The target is a DUF7124 domain-containing protein from Natronomonas.

Target sequence: MTDDAERITLAFELAALERLADPAGVIRDTMGWTSHLGIISDEPTHLVRKRARDYGFNPDFLPGPRSRHESLPKVKGQPEHDADRYILVAAHDDIEDAAERHGWEYRPVAEAAETAGWVLATETDDDEEHTGWP

Starting minibinder sequence: SRARERRRRARMAEGKRLAARLAREGRLSPEERRRLAGLRRYFRGEAPPSTEQLFFLAFLLRYARRVARQ

In silico complex, binder last:
């Protein structure tokens, strides 16, 4: 092992980013130590791409036609995302077993946020966005 | 790419310098100080980083950006 050579691929569930008050800032924080950074989701790819643009970031990978479960082995199988470690920050626990089976270190977004100092969004904020914030 | 990898290495070096500075200044909570001690073992090459330590590194890099903008 060499510290200078360790490469990390990080995936966020889209839902995990949506749980954060400042997803763009979170992405900037994690770009400082990741080699590859992307999004997995069961949502259609065009929606995920739009959300990435709203966050001001061009992901190294997007779901394409694949579910979250299909994305885990697919991303690892692509040479352009080769890494020493694979980390998944997720909102849903239904993917945990699949993540571990495919060699992704699963972390709930709330636990990652506690350590990294990321603020979680609230239900009240979601409701108030519909009432006319610019 | 080579440019992104160089930026990552530069940010890692920045994180190492910041960690040493913060350890001396004592501006972290007790829990943050414990996490910092673990991260410094990684910087010394004594262990690979845990995932929690990588998230704490994200915290440090954000803190460095806030300080630089002041």
């Amino acid at each position: 092992m060499t510290d200078d050579a360790e490469r990390i691929t990080l995936a966020f569930e889209l839902a995990a980013l949506e749980r954060l008050a400042d997803p763009a800032g979170v992405i900037r924080d994690t770009m400082g130590w990741t080699s590859h950074l992307g999004i997995i989701s069961d949502e259609p790819t065009h929606l995920v791409r739009k959300r990435a643009r709203d966050y001001g970031f061009n992901p190294d990978f997007l779901p394409g036609p694949r579910s979250r479960h299909e994305s885990l082995p697919k991303v690892k199988g692509q040479p352009e995302h080769d890494a020493d470690r694979y980390i998944l920050v997720a909102a849903h626990d239904d993917i945990e077993d699949a993540a571990e089976r495919h060699g992704w270190e699963y972390r709930p977004v709330a636990e990652a946020a506690e350590t990294a100092g990321w603020v979680l969004a609230t239900e009240t904020d979601d409701d108030e966005e519909h009432t006319g914030w610019p | 790419s080579r440019a992104r990898e160089r930026r990552r290495r530069a940010r890692m070096a920045e994180g190492k310098r910041l960690a040493a500075r913060l350890a001396r200044e004592g501006r972290l909570s007790p829990e943050e100080r414990r996490r910092l001690a673990g991260l410094r073992r990684y910087f010394r090459g004594e262990a690979p980083p845990s995932t929690e330590q990588l998230f704490f590194l994200a915290f440090l890099l954000r803190y460095a950006r806030r300080v630089a903008r002041q």

All structures and binding outcomes here are predictions, with no experimental measurements behind them.

## Positions 58, 59 and 62

The first variant mutates Ala58 to Arg, Phe59 to Ile and Arg62 to Met in binder helix 3. Originally, Ala58 and Arg62 rest against target Asp29, Arg62 forming a salt bridge, while Phe59 touches target Ala116.

Computationally, this variant binds less well than the start, which remains the working design. No reliable pose emerges. Removing a salt bridge and crowding a small residue's site could both hurt, but their effects cannot be separated.

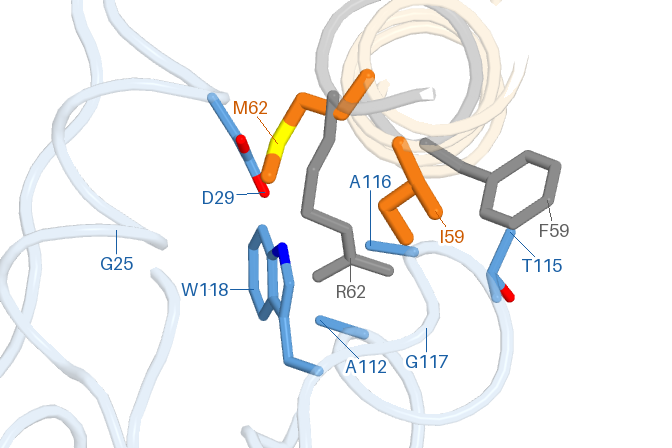
Arg62 to Met and Phe59 to Ile are overlaid on the earlier pose, with old side chains gray, new ones orange and target residues, including Asp29 and Ala116, blue. The close-ups each come from a single predicted structure, whose polar contacts are dashed; some don't hold up in repeat predictions, and the text doesn't count them.

## Position 52

Glu52 to Asp shortens a helix 3 side chain that forms a salt bridge with target Arg107.

The predicted effect is that binding gets neither stronger nor weaker, so Glu52 stays. Asp52 hydrogen-bonds to target Thr115 instead, which may offset the lost bridge in this setting.

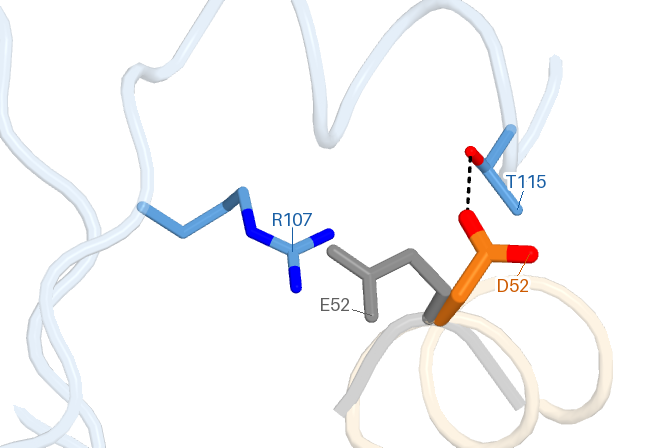
Glu52 to Asp is shown with target Arg107 and Thr115.

## Positions 35, 62 and 65

This variant combines Arg35 to Lys, Arg62 to Trp and Arg65 to Lys. Arg35, in helix 2, touches target Thr115. In helix 3, Arg62 and Arg65 both pair with target Asp29, though Arg65 also lies near the like charge of target Arg28.

Predicted affinity sinks below the working design's, and the mutations are dropped. The pose is uncertain, but tryptophan cannot form a salt bridge, one plausible cost.

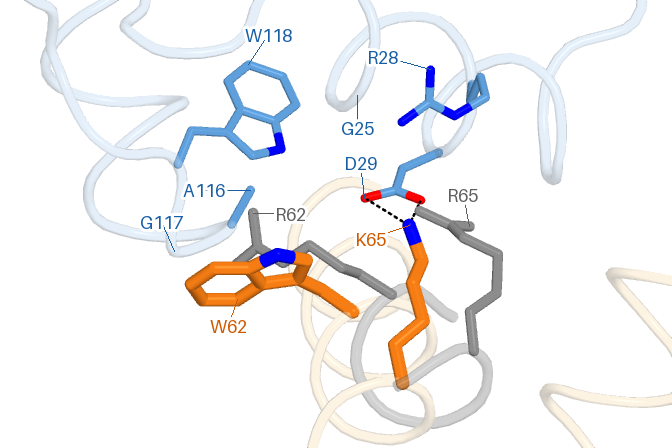
Arg62 to Trp and Arg65 to Lys appear with target Arg28, Asp29 and Ala116.

## Positions 5, 8 and 49

Glu5 to Phe and Arg8 to Gln in helix 1 accompany Pro49 to Lys in a loop. Glu5 grazes target Asp4, Arg8 leans on target Trp33, and the Pro49 backbone hydrogen-bonds to target Arg85.

Per the model, the combination probably impairs recognition of the target, and it is discarded. Without a dependable pose the cause is unclear, although losing proline may loosen the loop.

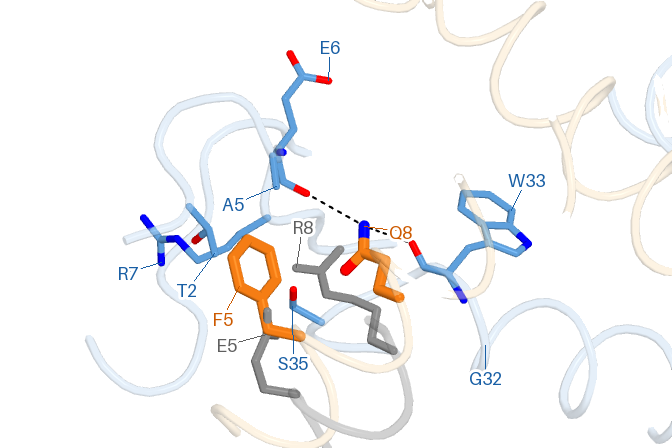
Arg8 to Gln and Glu5 to Phe are drawn with target Glu6, Gly32 and Trp33.

## Position 63

Tyr63 to Leu replaces a helix 3 residue that has no lasting contact with the target.

Predicted binding goes up, and Leu63 enters the working design. Leucine makes no stable contact either, so the interface does not explain the gain. Its strong helical preference may help support the binder's fold.

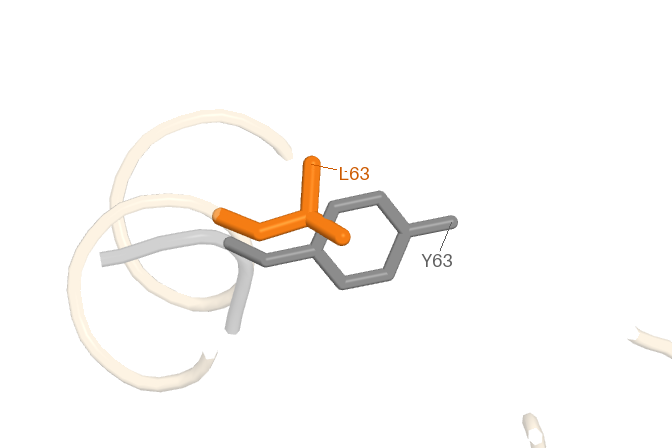
Tyr63 to Leu is shown, with no target residue near enough to draw.

## Position 55

Phe55 to Leu removes a helix 3 ring nestled among target Trp33, Val89, Arg107, Ala112, Thr115 and Trp118.

Computed affinity is reduced, so Phe55 stays. Leucine still meets target Ala112, Thr115 and Trp118 but loses the rest, and binder Arg11 now approaches the like-charged target Arg28. Hydrophobicity alone seems insufficient: this pocket probably needs the reach and broad face of the ring.

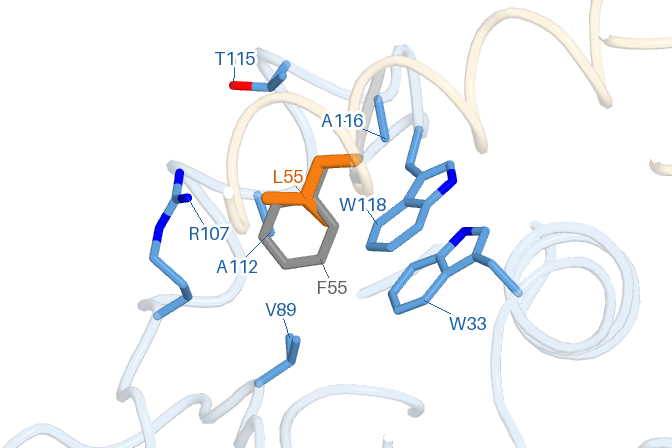
Phe55 to Leu is shown among target Trp33, Val89, Arg107 and Trp118.

## Position 19

Ala19 to Tyr puts a large aromatic group at a helix 1 site with no persistent target contact.

Computationally, the variant compares unfavorably with the working design and is set aside. The tyrosine finds no steady partner here, so it may add bulk without benefit, though the contacts reveal no clear penalty.

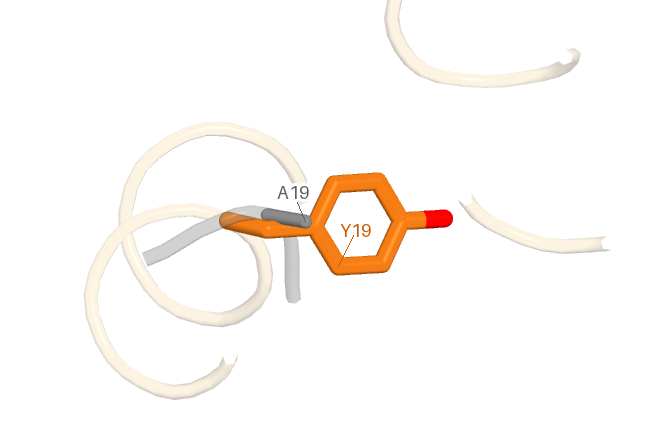
Ala19 to Tyr appears without target residues, none being close enough.

## Position 9

Arg9 to Lys alters a helix 1 residue that lies against target Asp3 in a salt bridge.

The expected effect is about the same binding, and Arg9 is retained. Lysine only brushes target Asp3, suggesting that this bridge near the target's N-terminus contributes little.

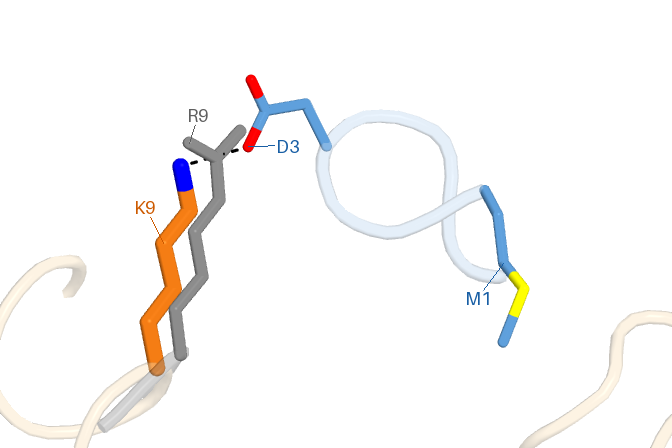
Arg9 to Lys is drawn beside target Met1 and Asp3.

## Position 51

Thr51 to Ser removes a methyl group in helix 3. The threonine hydrogen-bonds to target Arg85 and Glu105 and sits against target Ile87 and Arg107.

Modelled affinity stays level, and the working design keeps Thr51. Serine touches and hydrogen-bonds to target Arg107, while binder Arg11 gains a hydrogen bond to the backbone of target Arg28. The new contacts may compensate for those lost.

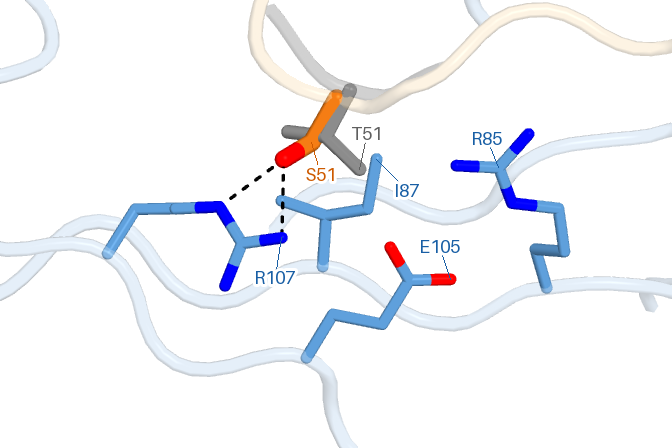
Thr51 to Ser appears with target Arg85, Ile87, Glu105 and Arg107.

## Position 59

Phe59 to Met exchanges the helix 3 ring resting on target Ala116 for a flexible, unbranched chain.

Per the model, this probably enhances recognition, and Met59 is carried forward. Methionine preserves the contact, and binder Arg62 gains a hydrogen bond to the backbone of target Ala116. The slimmer side chain may give its neighbor room to get there.

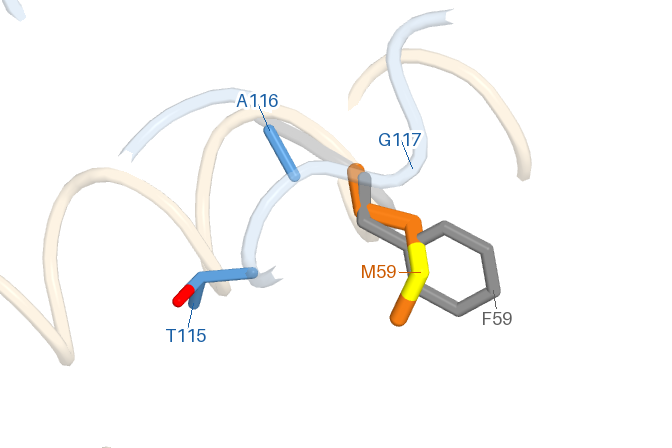
Phe59 to Met is shown with target Thr115, Ala116 and Gly117.

## Positions 8, 42 and 56

Arg8 to Gln, Tyr42 to Arg and Phe56 to Tyr alter helices 1, 2 and 3, respectively. Arg8 lies against target Gly32 and Trp33, while Tyr42 skims target Ala5 and Phe56 skims target Thr115.

Predicted binding is sharply down, and the working design stands. In a shifted pose, Gln8 hydrogen-bonds to target Glu6, Arg42 has no stable partner and Tyr56 remains marginal. Binder Arg7 settles against target Asp4 through Glu6, and binder Arg4 loses its salt bridge to target Asp60. The rearrangement may be costly, but no single mutation can be blamed.

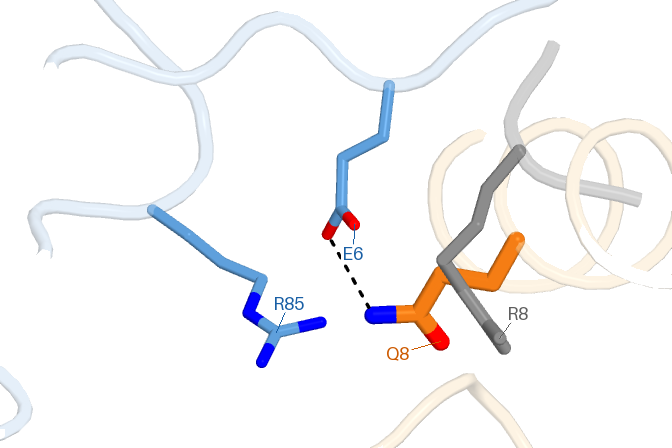
Arg8 to Gln appears with target Glu6 and Arg85, the old binder overlaid on the new pose.

## Positions 19, 23 and 48

Ala19 to Tyr and Ala23 to Arg in helix 1 come with Pro48 to Ser in the loop before helix 3. None of the old residues consistently touches the target.

Predicted affinity improves, and all three mutations join the working design. The pose moves, with Tyr19 lying against target Trp133 and Pro134, and Arg23 touching that proline and hydrogen-bonding to its backbone. Ser48 grazes target Glu6 and Arg85. Binder Arg44 gains a hydrogen bond to the backbone of target Gly32, while binder Arg8 leaves that glycine and binder Arg4 loses its bridge to target Asp60.

A new hold on the target's C-terminal tail is the likely benefit. Since Ala19 to Tyr was unfavorable alone, its value seems to depend on the surrounding sequence.

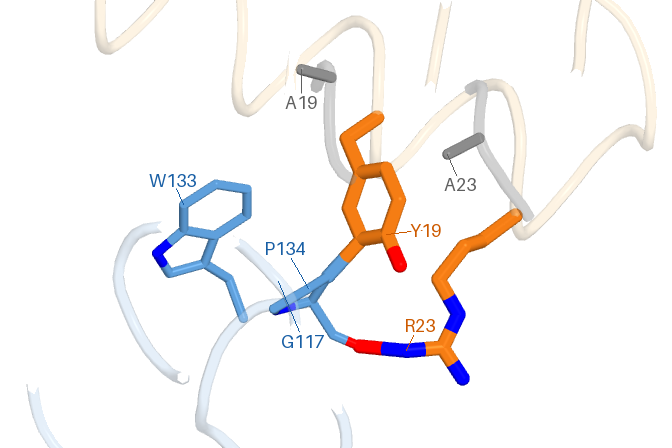
Ala19 to Tyr and Ala23 to Arg appear with target Trp133 and Pro134, the old binder overlaid on the new pose.

## Position 12

Met12 to Arg adds a charge at a helix 1 site lacking any steady target contact.

Computationally, the variant binds far less well, so Met12 stays. Arg12 only brushes target Ala5 and Gly32, yet the pose changes. Binder Arg4 regains target Asp60 and binder Arg11 meets target Gly32, but Tyr19 and Arg23 lose their packing against the target's tail. The recovered contacts are apparently a poor trade.

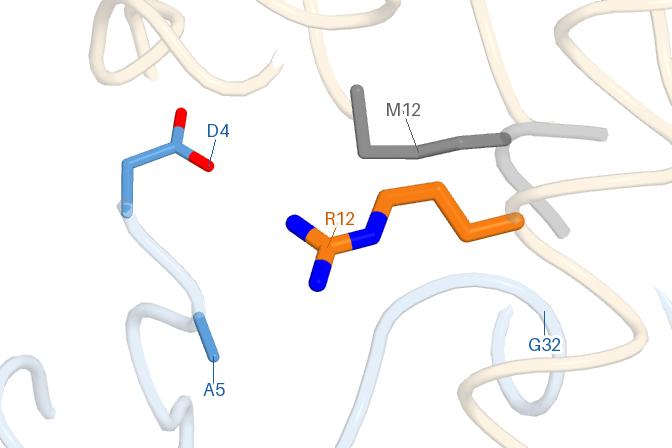
Met12 to Arg appears with target Asp4, Ala5 and Gly32, the old binder overlaid on the new pose.

## Position 52 again

Glu52 to Asp is now made in a working design where this helix 3 glutamate only grazes target Thr115.

Binding is predicted to get much weaker, and Glu52 is kept. Asp52 forms a salt bridge with target Arg107, but Tyr19 leaves target Trp133, Arg23 stops packing against target Pro134, and Arg44 loses its bond to target Gly32. The earlier design lacked these contacts, which may be why it tolerated the same mutation.

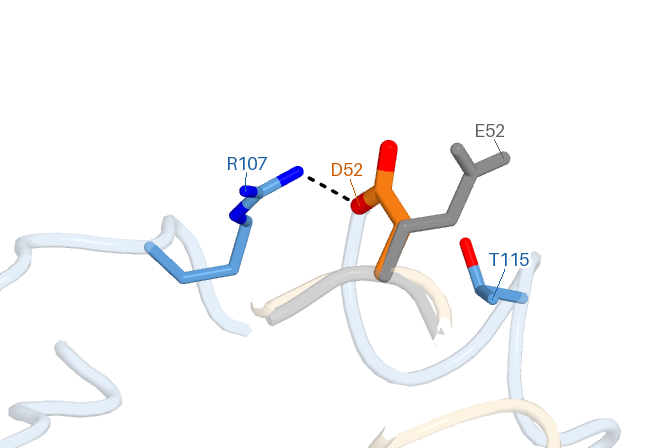
Glu52 to Asp is drawn with target Arg107 and Thr115.

## Position 56

Phe56 to Met replaces a helix 3 ring in glancing contact with target Thr115.

Predicted affinity falls far below the working design's, so Phe56 remains. Methionine packs more fully against target Thr115, but binder Arg44 loses its hydrogen bond to target Gly32. This hardly accounts for so large a drop; perhaps the ring helps position the binder's own helices.

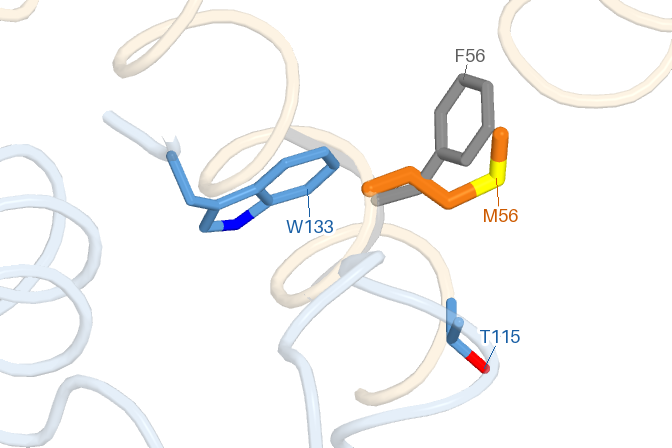
Phe56 to Met is shown with target Thr115 and Trp133.

## Positions 23, 44 and 46

This variant carries Arg23 to His, Arg44 to Ser and Glu46 to Asp. From helices 1 and 2, the arginines hydrogen-bond to the target backbone at Pro134 and Gly32, respectively. Glu46, in a loop, has no regular target partner.

Per the model, recognition is probably severely impaired, and the mutations are dropped. None of the new residues holds a target contact. The binder shifts, its Tyr19 leaving the target's tail and its Arg4 engaging target Thr34, His36 and Asp60. Histidine and serine may lack the necessary reach, though neither is tested alone.

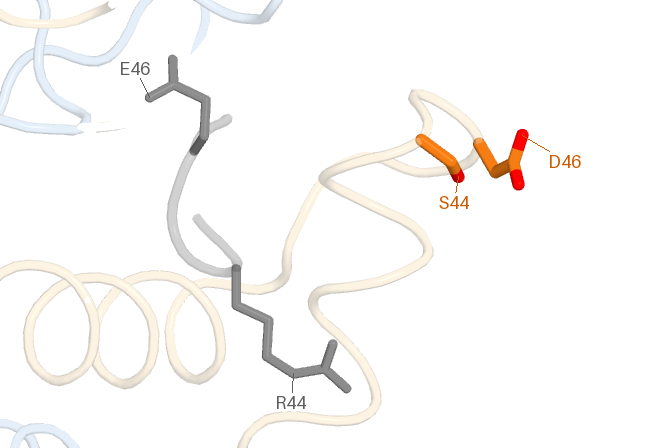
Arg44 to Ser and Glu46 to Asp appear with the old binder overlaid on the new pose and no target residue close enough to draw.

## Positions 16, 49 and 59

Lys16 to Phe, Pro49 to Gln and Met59 to Val come together. Lys16 in helix 1 and Met59 in helix 3 both touch target Trp133, and Met59 also meets target Ala116. The loop backbone at Pro49 hydrogen-bonds to target Arg85.

Computed binding is steeply down, leaving the working design unchanged. No trustworthy pose is available to explain it, though a looser loop or valine's short, branched shape could contribute.

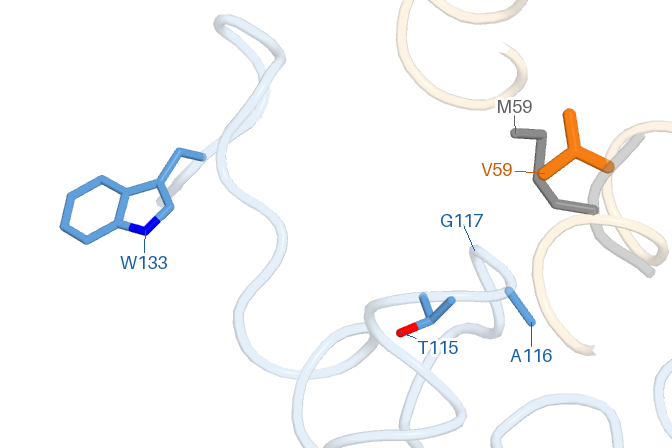
Met59 to Val is drawn with target Ala116 and Trp133.

## What the predictions favor

The best design carries Ala19 to Tyr, Ala23 to Arg, Pro48 to Ser, Phe59 to Met and Tyr63 to Leu. It is predicted to bind far better than the start, with a confidently modelled interface.

Final sequence: SRARERRRRARMAEGKRLYARLRREGRLSPEERRRLAGLRRYFRGEASPSTEQLFFLAMLLRLARRVARQ

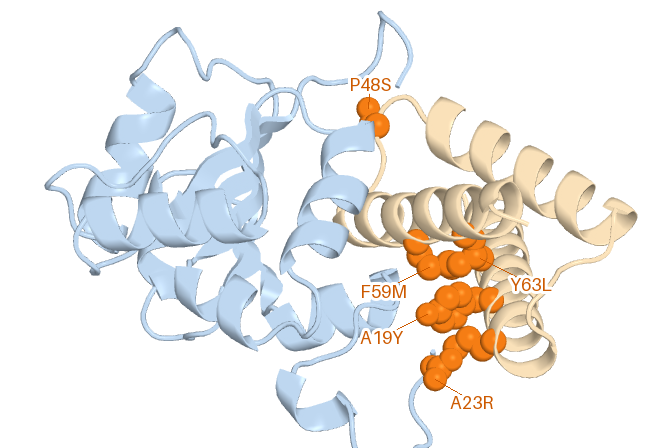
The final complex shows the target in pale blue and the binder in pale orange, with mutated side chains as orange spheres.

The predictions favor a hydrophobic face on binder helix 3. Aromatic Phe55 fills the pocket lined by target Trp33 and Trp118, Leu54 and Leu57 also contact target Trp33, and flexible Met59 covers target Ala116. Polar contacts border this face. Binder Arg62 and Arg65 pair with target Asp29, the Pro49 backbone meets target Arg85, and position 51 accepts either threonine or serine.

Beyond that core, they favor holding the target's tail through binder Lys16, Tyr19 and Arg23, with the long Arg44 side chain reaching the backbone of target Gly32. Binder Met12, Phe56 and Leu63 are preferred to the alternatives tried, despite little direct contact.

The predictions argue against shrinking Phe55 and against combinations that replace binder Arg62 or Pro49. Once the tail is engaged, they also disfavor even a conservative mutation such as Glu52 to Asp, whose new salt bridge comes at the expense of contacts with the target's tail and Gly32.